# Substitutions in a nanobody designed against lysozyme

The target is lysozyme: MNIVDLIALFEGYRARAYHCSEGYPTIGYGKKLGPKGAPLDFYQLEVSERVAKFWLEEDIRELAPVANTLCPGLDGVRHGALISMVYQMGERGVKKFKKMLSALAAGDWQRAHDEALDSVWANQTPHRAQKTAIMLLTGEWPA

The starting nanobody, numbered sequentially along its chain: QVQLQESGGGLVQPGGSLRLSCAASGTISSINAMGWYRQAPGKERELVASITSKGRTYYAESVEGRFTISRDNVKNTLYLQMNSLKPEDTAMYYCRDFNSQSWGQGTQVTVSS

The predicted pose of the binder on its target:
């Protein structure tokens, strides 16, 4: 498993535009199309799964340096966990996890896991948060 | 160095229950996160359940609601209560200490009619 496959699993594929849980028009594997609340009628397009996955790969490539700036020197799995969080909530959102980021920098994987789960994010998306946090704890891709 | 020894495996019919134990010795600390893994023939080892020093638990989706991880810090023993067992739960079960990266030798669980 790699980070592209993991985010594709979390986001799910949709060929046509829909409103995500935050109200943004979205397509493919969670790609935002426009501002919150915009009518779906403005987005009359269809994307194949292969093209949507290519878009996801490109977006993740742009986010890898962002995740590295948040916590340099992580292994591939934990770096991937940060990429997934940045994809979901943006760099500013992840910067709010100060205790988690401090724990990651110190190699305190148990604390990083617990601090990630001590959050509004974990309450809003508990299954995604649990799988992401277990990556921080174990350094392994989720099954 | 932490030494881990699993026990409690065996042959059980579908719908049955087993309780696995993992005795820890050496420089073990009750503050370490620990977990249970399993490996079925021809498959990769997978995390089944984990518990942190603060008592936060994680379960794989395939076992959630059926398995319960716990530990006894006085006895330095990790447990896995397995209920409503299914044939797909057949595997060698291992415990792991995430701090030392130590593994046990494993205990076989076989679910068959």
């Amino acid at each position: 498993m790699n980070i592209v496959d993991l985010i594709a699993l979390f986001e799910g594929y949709r060929a046509r535009a829909y409103h995500c849980s935050e109200g943004y028009p979205t397509i493919g594997y969670g790609k935002k199309l426009g501002p919150k609340g915009a009518p779906l009628d403005f987005y009359q397009l269809e994307v194949s799964e292969r093209v949507a996955k290519f878009w996801l790969e490109e977006d993740i490539r742009e986010l890898a340096p962002v995740a590295n700036t948040l916590c340099p020197g992580l292994d591939g799995v934990r770096h991937g966990a940060l990429i997934s969080m940045v994809y979901q909530m943006g760099e500013r959102g992840v910067k709010k996890f100060k205790k988690m980021l401090s724990a990651l920098a110190a190699g305190d994987w148990q604390r990083a896991h617990d601090e990630a789960l001590d959050s509004v994010w974990a309450n809003q998306t508990p299954h995604r948060a649990q799988k992401t946090a277990i990556m921080l704890l174990t350094g392994e891709w989720p099954a | 160095q932490v030494q881990l020894q699993e026990s409690g495996g065996g042959l059980v019919q579908p719908g049955g229950s087993l309780r696995l134990s993992c005795a820890a010795s050496g420089t073990i600390s009750s503050i370490n996160a620990m977990g249970w893994y399993r490996q079925a023939p021809g498959k990769e080892r997978e995390l089944v359940a984990s518990i942190t020093s603060k008592g936060r638990t994680y379960y794989a989706e395939s076992v959630e609601g059926r398995f319960t991880i716990s530990r006894d810090n006085v006895k330095n023993t990790l447990y896995l209560q397995m209920n409503s067992l299914k044939p797909e739960d057949t595997a060698m079960y291992y415990c792991r200490d995430f701090n030392s990266q130590s593994w046990g030798q494993g205990t076989q669980v076989t679910v068959s009619s």

Every structure and every change in binding described here is a computational prediction, and none has been checked by experiment.

1. F98M is predicted to be strongly deleterious. In the starting design, F98 of CDR3 lies against target L137 and T138, whereas the methionine variant cannot be placed on lysozyme with confidence. Methionine is still hydrophobic but is flexible where the ring is flat and rigid, which suggests that shape matters here. The starting design remains the parent.

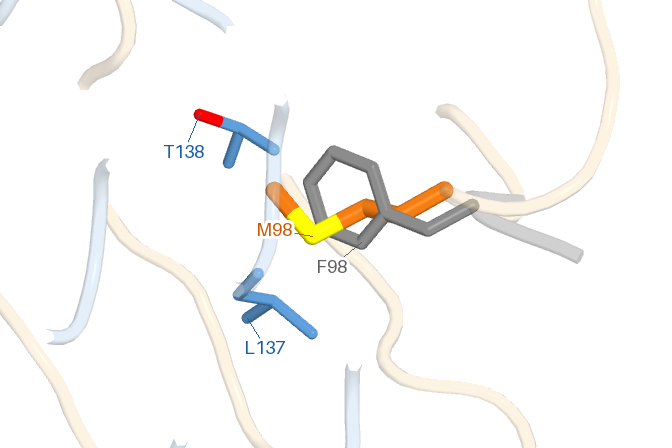
F98M is overlaid on the parent's pose beside target L137 and T138, with the old side chain gray, the new one orange and target residues blue. Only one of the repeated predictions is pictured each time, with dashes for its possible hydrogen bonds; the text follows the consensus of the predictions, so the two can differ.

2. R96Y, also in CDR3, is predicted to be deleterious by a wide margin. The parent's arginine forms a salt bridge with target E140. Tyrosine can donate a hydrogen bond but has no positive charge to offer the carboxylate, a plausible reason why the variant has no reliable binding mode. R96 stays.

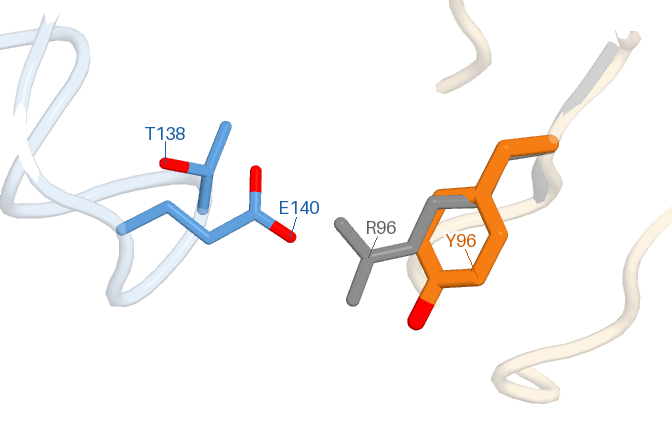
R96Y is overlaid on the parent's pose, with target T138 and E140.

3. For K54Y+F98T, the prediction is strongly deleterious, and neither substitution is kept. The nanobody's K54, in CDR2, rests against target D114, while its F98 covers target L137 and T138. The variant's complex is too uncertain to show what replaces those contacts. Threonine offers much less surface than phenylalanine, but the loss cannot be assigned to either substitution from this pair.

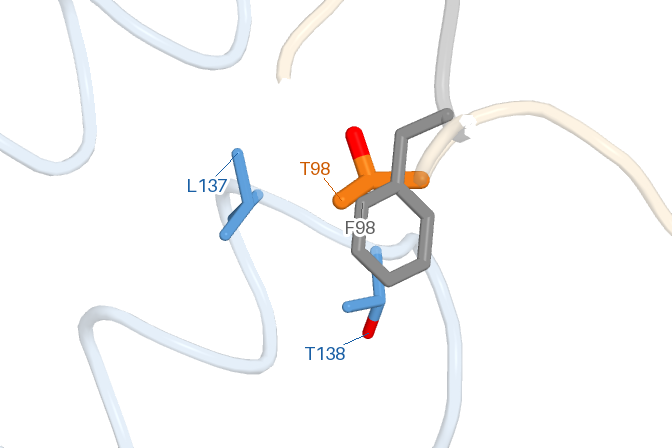
The F98T substitution is shown with target L137 and T138.

4. N32K+A33P changes adjacent CDR1 residues and is predicted to be highly deleterious. In the parent, N32 only grazes target Q110, but A33 hydrogen-bonds to Q110 through its backbone and nestles against target Q110 and L137. The variant yields no convincing complex and is dropped. Proline lacks an amide hydrogen and restricts the backbone, so it could disrupt this arrangement, although the lysine may also contribute.

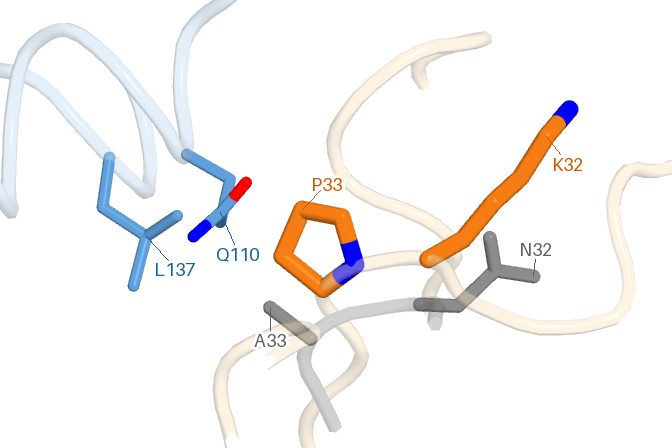
N32K+A33P is shown with target Q110 and L137.

5. R56F, in CDR2, is predicted to be beneficial. The arginine lies across target H113, D114 and L117 and forms a salt bridge with D114. Phenylalanine gives up the bridge while touching the same residues. The likely reading is that this helical surface, with its histidine ring and leucine, gains more from a rigid, nonpolar partner than from the charge pair. The R56F variant becomes the parent.

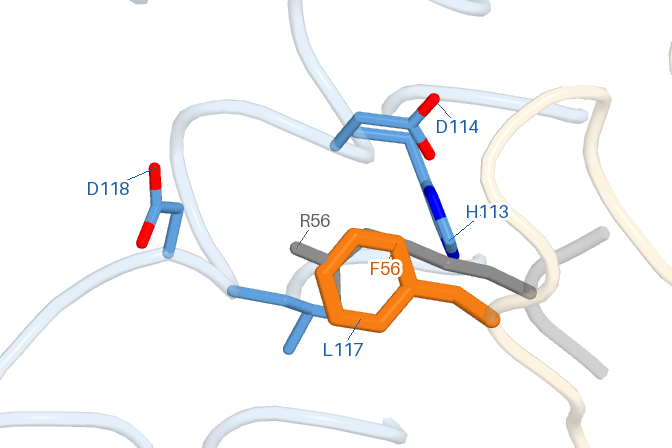
R56F is shown with target H113, D114, L117 and D118.

6. On its own, K54Y is predicted to be deleterious. Tyrosine contacts target D114 just as lysine does, but elsewhere the salt bridge between framework E61 and target K131 disappears. Removing a positive charge beside an acidic stretch of lysozyme may be costly, and the distant loss may reflect a small shift of the whole nanobody. The parent keeps K54.

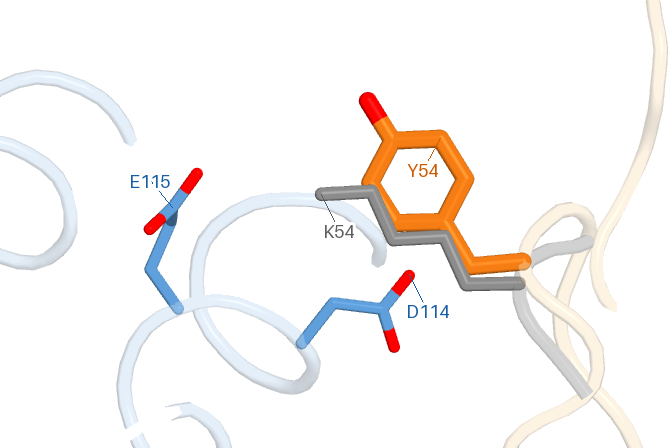
K54Y is shown beside target D114 and E115.

7. The CDR2 pair S53T+Y58L comes out as strongly deleterious in the prediction. The parent's S53 hydrogen-bonds to target Q110 through both backbone and side chain, and its Y58 leans on target I134. With no trustworthy model of the bound variant, crowding by threonine's extra methyl and loss of the aromatic ring are both possible causes. Neither substitution is carried forward.

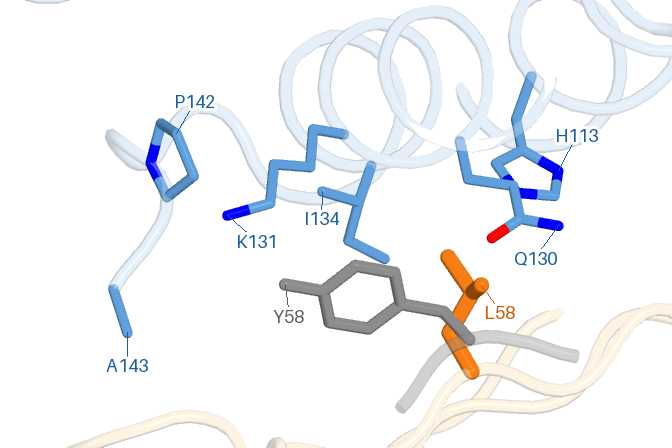
Y58L is shown among target H113, Q130, K131, I134, P142 and A143.

8. Y58W is predicted to be deleterious, so the tyrosine stays. Tryptophan preserves the contact with target I134 and also reaches target Q130. Those contacts do not explain the result, and they are a reminder that a larger ring can touch more of the target without fitting it better.

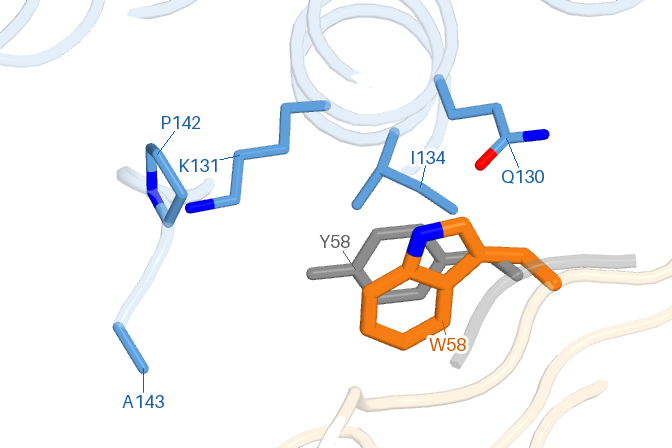
Y58W is shown with target Q130, K131, I134, P142 and A143.

9. A large deleterious effect is predicted for F56L. Phenylalanine spans target H113, D114 and L117, while leucine holds H113 and L117 but no longer reaches D114. The backbone hydrogen bond from the nanobody's S53 to target Q110 goes as well. Hydrophobicity alone seems insufficient at position 56, where the breadth of the ring may help seat CDR2. F56 is retained.

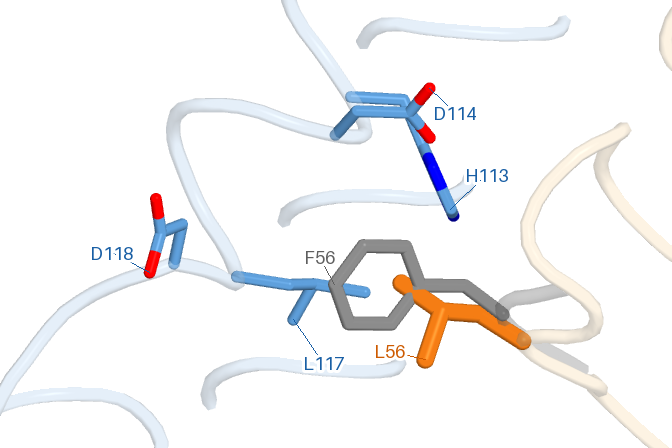
F56L is shown against target H113, D114, L117 and D118.

10. T52R+F56I is predicted to be severely deleterious and is not adopted. In the parent's CDR2, T52 sits among target Q110, H113 and D114 and hydrogen-bonds to D114, while F56 covers target H113, D114 and L117. The variant has no well-defined bound position. Arginine may be too long for the threonine's niche, and isoleucine lacks the flat ring, but their effects cannot be separated.

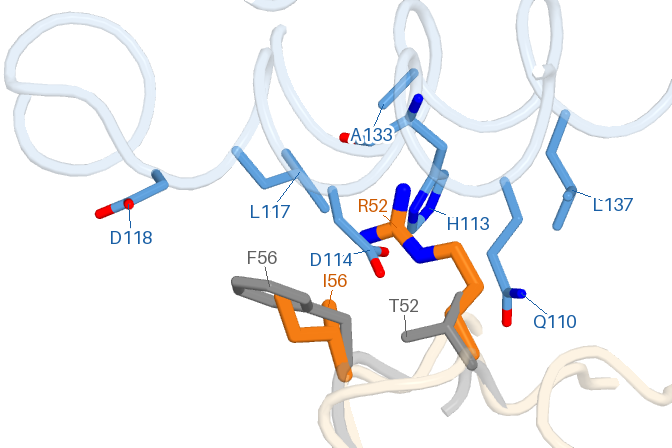
T52R+F56I is overlaid on the parent's pose, with target residues including Q110, H113, D114 and L117.

11. With F98E, the predicted effect is deleterious, and the parent is unchanged. Glutamate still touches target L137 and T138, and the nanobody's R96 gains a hydrogen bond to the T138 backbone. However, framework Y37 loses its hydrogen bond to target E140, and CDR2's T52 loses both its contact with target H113 and its hydrogen bond to target D114. The ring may therefore help position the wider interface. Why glutamate costs less than methionine did in the earlier parent is unclear.

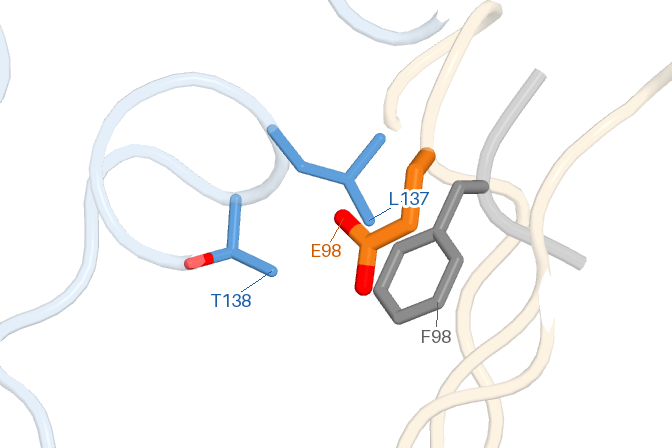
F98E is shown beside target L137 and T138.

12. A33L+T52S is predicted to be strongly deleterious. The parent's A33 fits against target Q110 and L137, and its T52 against target Q110, H113 and D114. No dependable complex emerges for the variant, which is discarded. Leucine could overfill the alanine's space, and serine removes a methyl that may aid packing, but neither is tested alone.

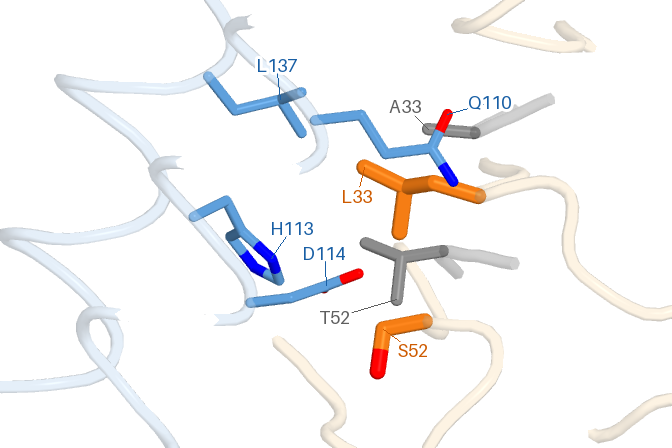
A33L+T52S is shown with target Q110, H113, D114 and L137.

13. S50T, in CDR2, is predicted to be neutral. Serine makes only glancing contact with target I134 and L137, and threonine's added methyl brings it properly against both. There appears to be room for the methyl on this hydrophobic patch, but filling it brings no clear predicted gain, so the parent keeps S50.

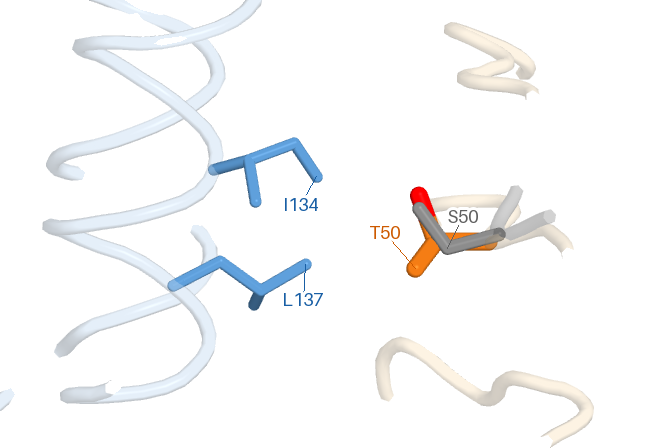
S50T is shown with target I134 and L137.

14. The prediction for R96N is highly deleterious. Asparagine is short and neutral, so it cannot reproduce the salt bridge to target E140, and the variant's placement becomes unreliable. Both a large and a small uncharged replacement have now fared badly, which points to arginine's charge, perhaps together with its reach, as the important property. R96 is kept.

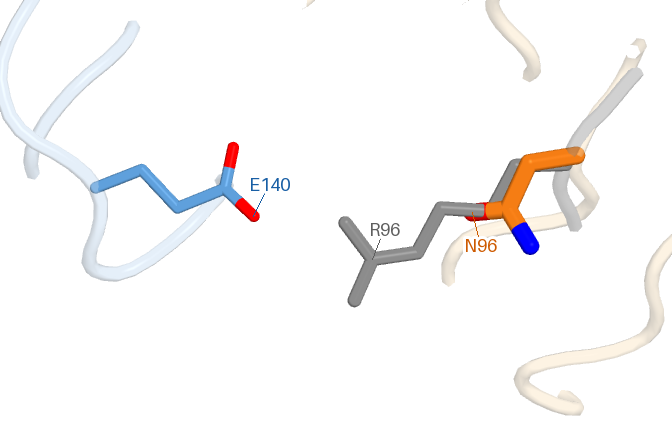
R96N is shown with target E140.

15. I31E, in CDR1, is predicted to be beneficial. The parent's isoleucine only brushes target Q110, whereas the glutamate's backbone hydrogen-bonds to it, recovering a bond present in the starting design. The carboxylate has no evident partner on lysozyme, so the benefit may be indirect, with a polar side chain better suited to an exposed spot on the loop. The new parent carries I31E+R56F.

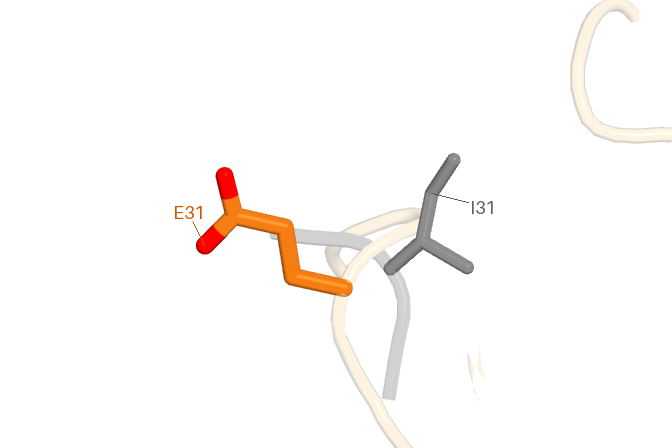
I31E is shown with no target residue near enough to be drawn.

16. Y58G is predicted to be deleterious to a large degree. Glycine removes the side chain that rests on target I134 and allows more backbone freedom, and the variant cannot be confidently positioned. Taken with Y58W, this suggests that tyrosine has about the size and shape this site accommodates. It remains in the parent.

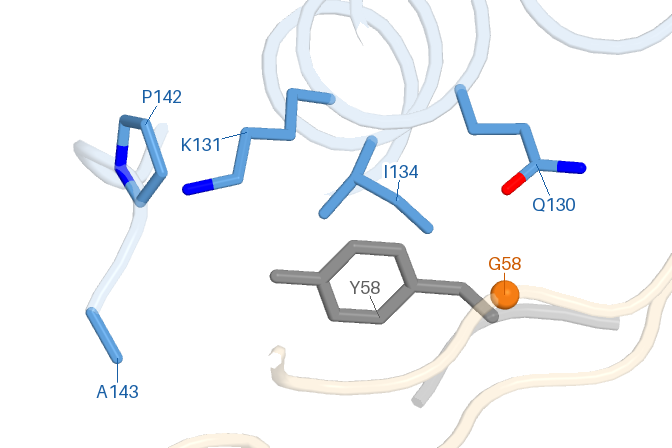
Y58G is shown with target Q130, K131, I134, P142 and A143.

17. For S53G, the predicted effect is neutral. Serine's backbone and side-chain hydrogen bonds to target Q110 give way to a marginal contact. These bonds apparently add little net benefit, perhaps because water can satisfy the same groups or because glycine lets the loop relax. The parent is unchanged.

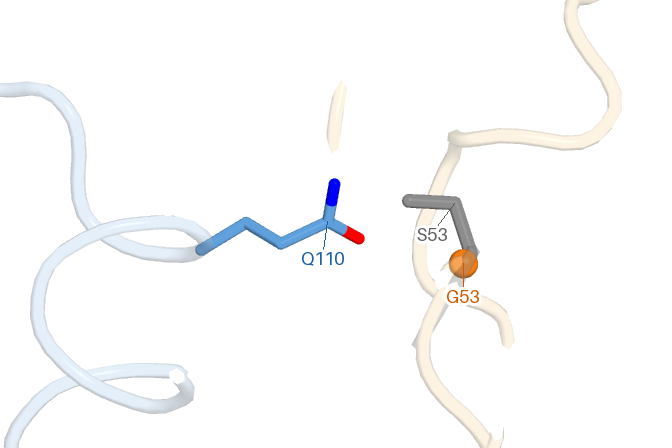
S53G is shown beside target Q110.

18. S53G+K54R is predicted to be beneficial, and both substitutions are kept. G53 lacks the serine hydroxyl but here retains the backbone hydrogen bond to target Q110. R54 lies against target D114 as the lysine did, and adds salt bridges to target E115 and D118. Nearby, the nanobody's F56 trades its contact with target H113 for one with D118. Since S53G alone is neutral in the same parent, the gain probably comes from arginine, whose broad guanidinium can engage neighboring carboxylates. Whether it needs the glycine beside it is untested.

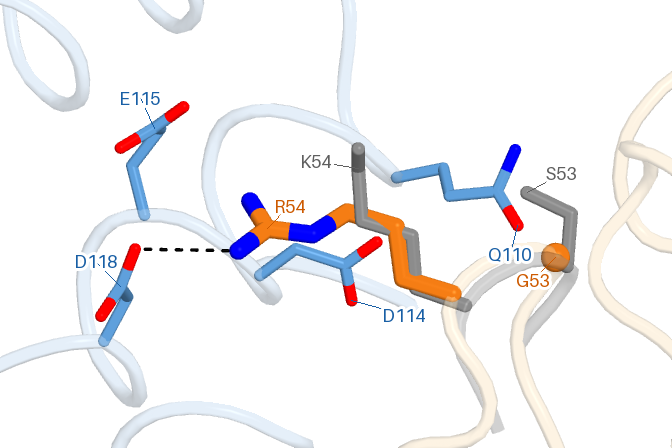
S53G+K54R is shown with target Q110, D114, E115 and D118.

The best design overall is I31E+S53G+K54R+R56F, which has a confidently modelled interface and is predicted to be a large improvement on the starting nanobody.

Its sequence is: QVQLQESGGGLVQPGGSLRLSCAASGTISSENAMGWYRQAPGKERELVASITGRGFTYYAESVEGRFTISRDNVKNTLYLQMNSLKPEDTAMYYCRDFNSQSWGQGTQVTVSS

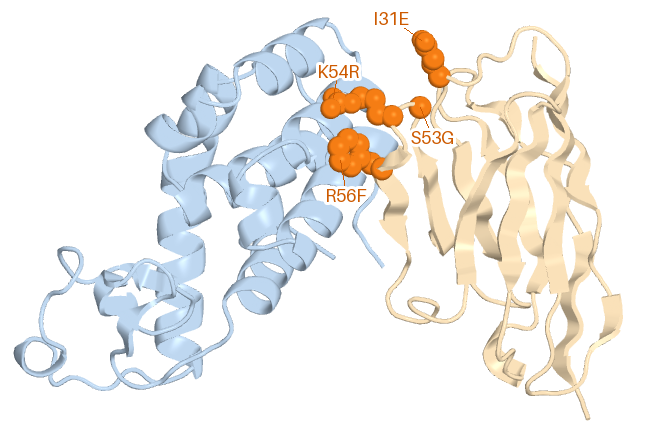
The final complex is shown with lysozyme pale blue, the nanobody pale orange and the side chains that differ from the start as orange spheres.

Against this face of lysozyme, the predictions favor a binder that combines aromatic packing with well-placed positive charge. On the nanobody, that means phenylalanine at 56 over target D114 and L117, tyrosine at 58 against target Q130 and I134, and phenylalanine at 98 on target L137 and T138. Arginine is favored at 96, opposite target E140, and at 54, alongside G53, where it reaches target E115 and D118. At 56, the ring is preferred even at the cost of a salt bridge.

Target Q110 is held by the backbone of nanobody residues 31, 33 and 53. Glutamate is favored over isoleucine at 31, and either serine or glycine is tolerated at 53. The compact A33 and T52 look worth preserving, although the evidence comes only from paired substitutions. The framework adds contacts that were never varied directly: Y37 with target E140, L47 with target I134, and E61 with target K131.

The predictions disfavor removing the positive charge at nanobody positions 54 or 96, exchanging the rings at 56 or 98 for nonaromatic hydrophobes, and either enlarging or removing the side chain at 58. Extra contact is not sufficient in itself, as Y58W and S50T show, so each substitution is best judged by how it suits the whole modelled interface.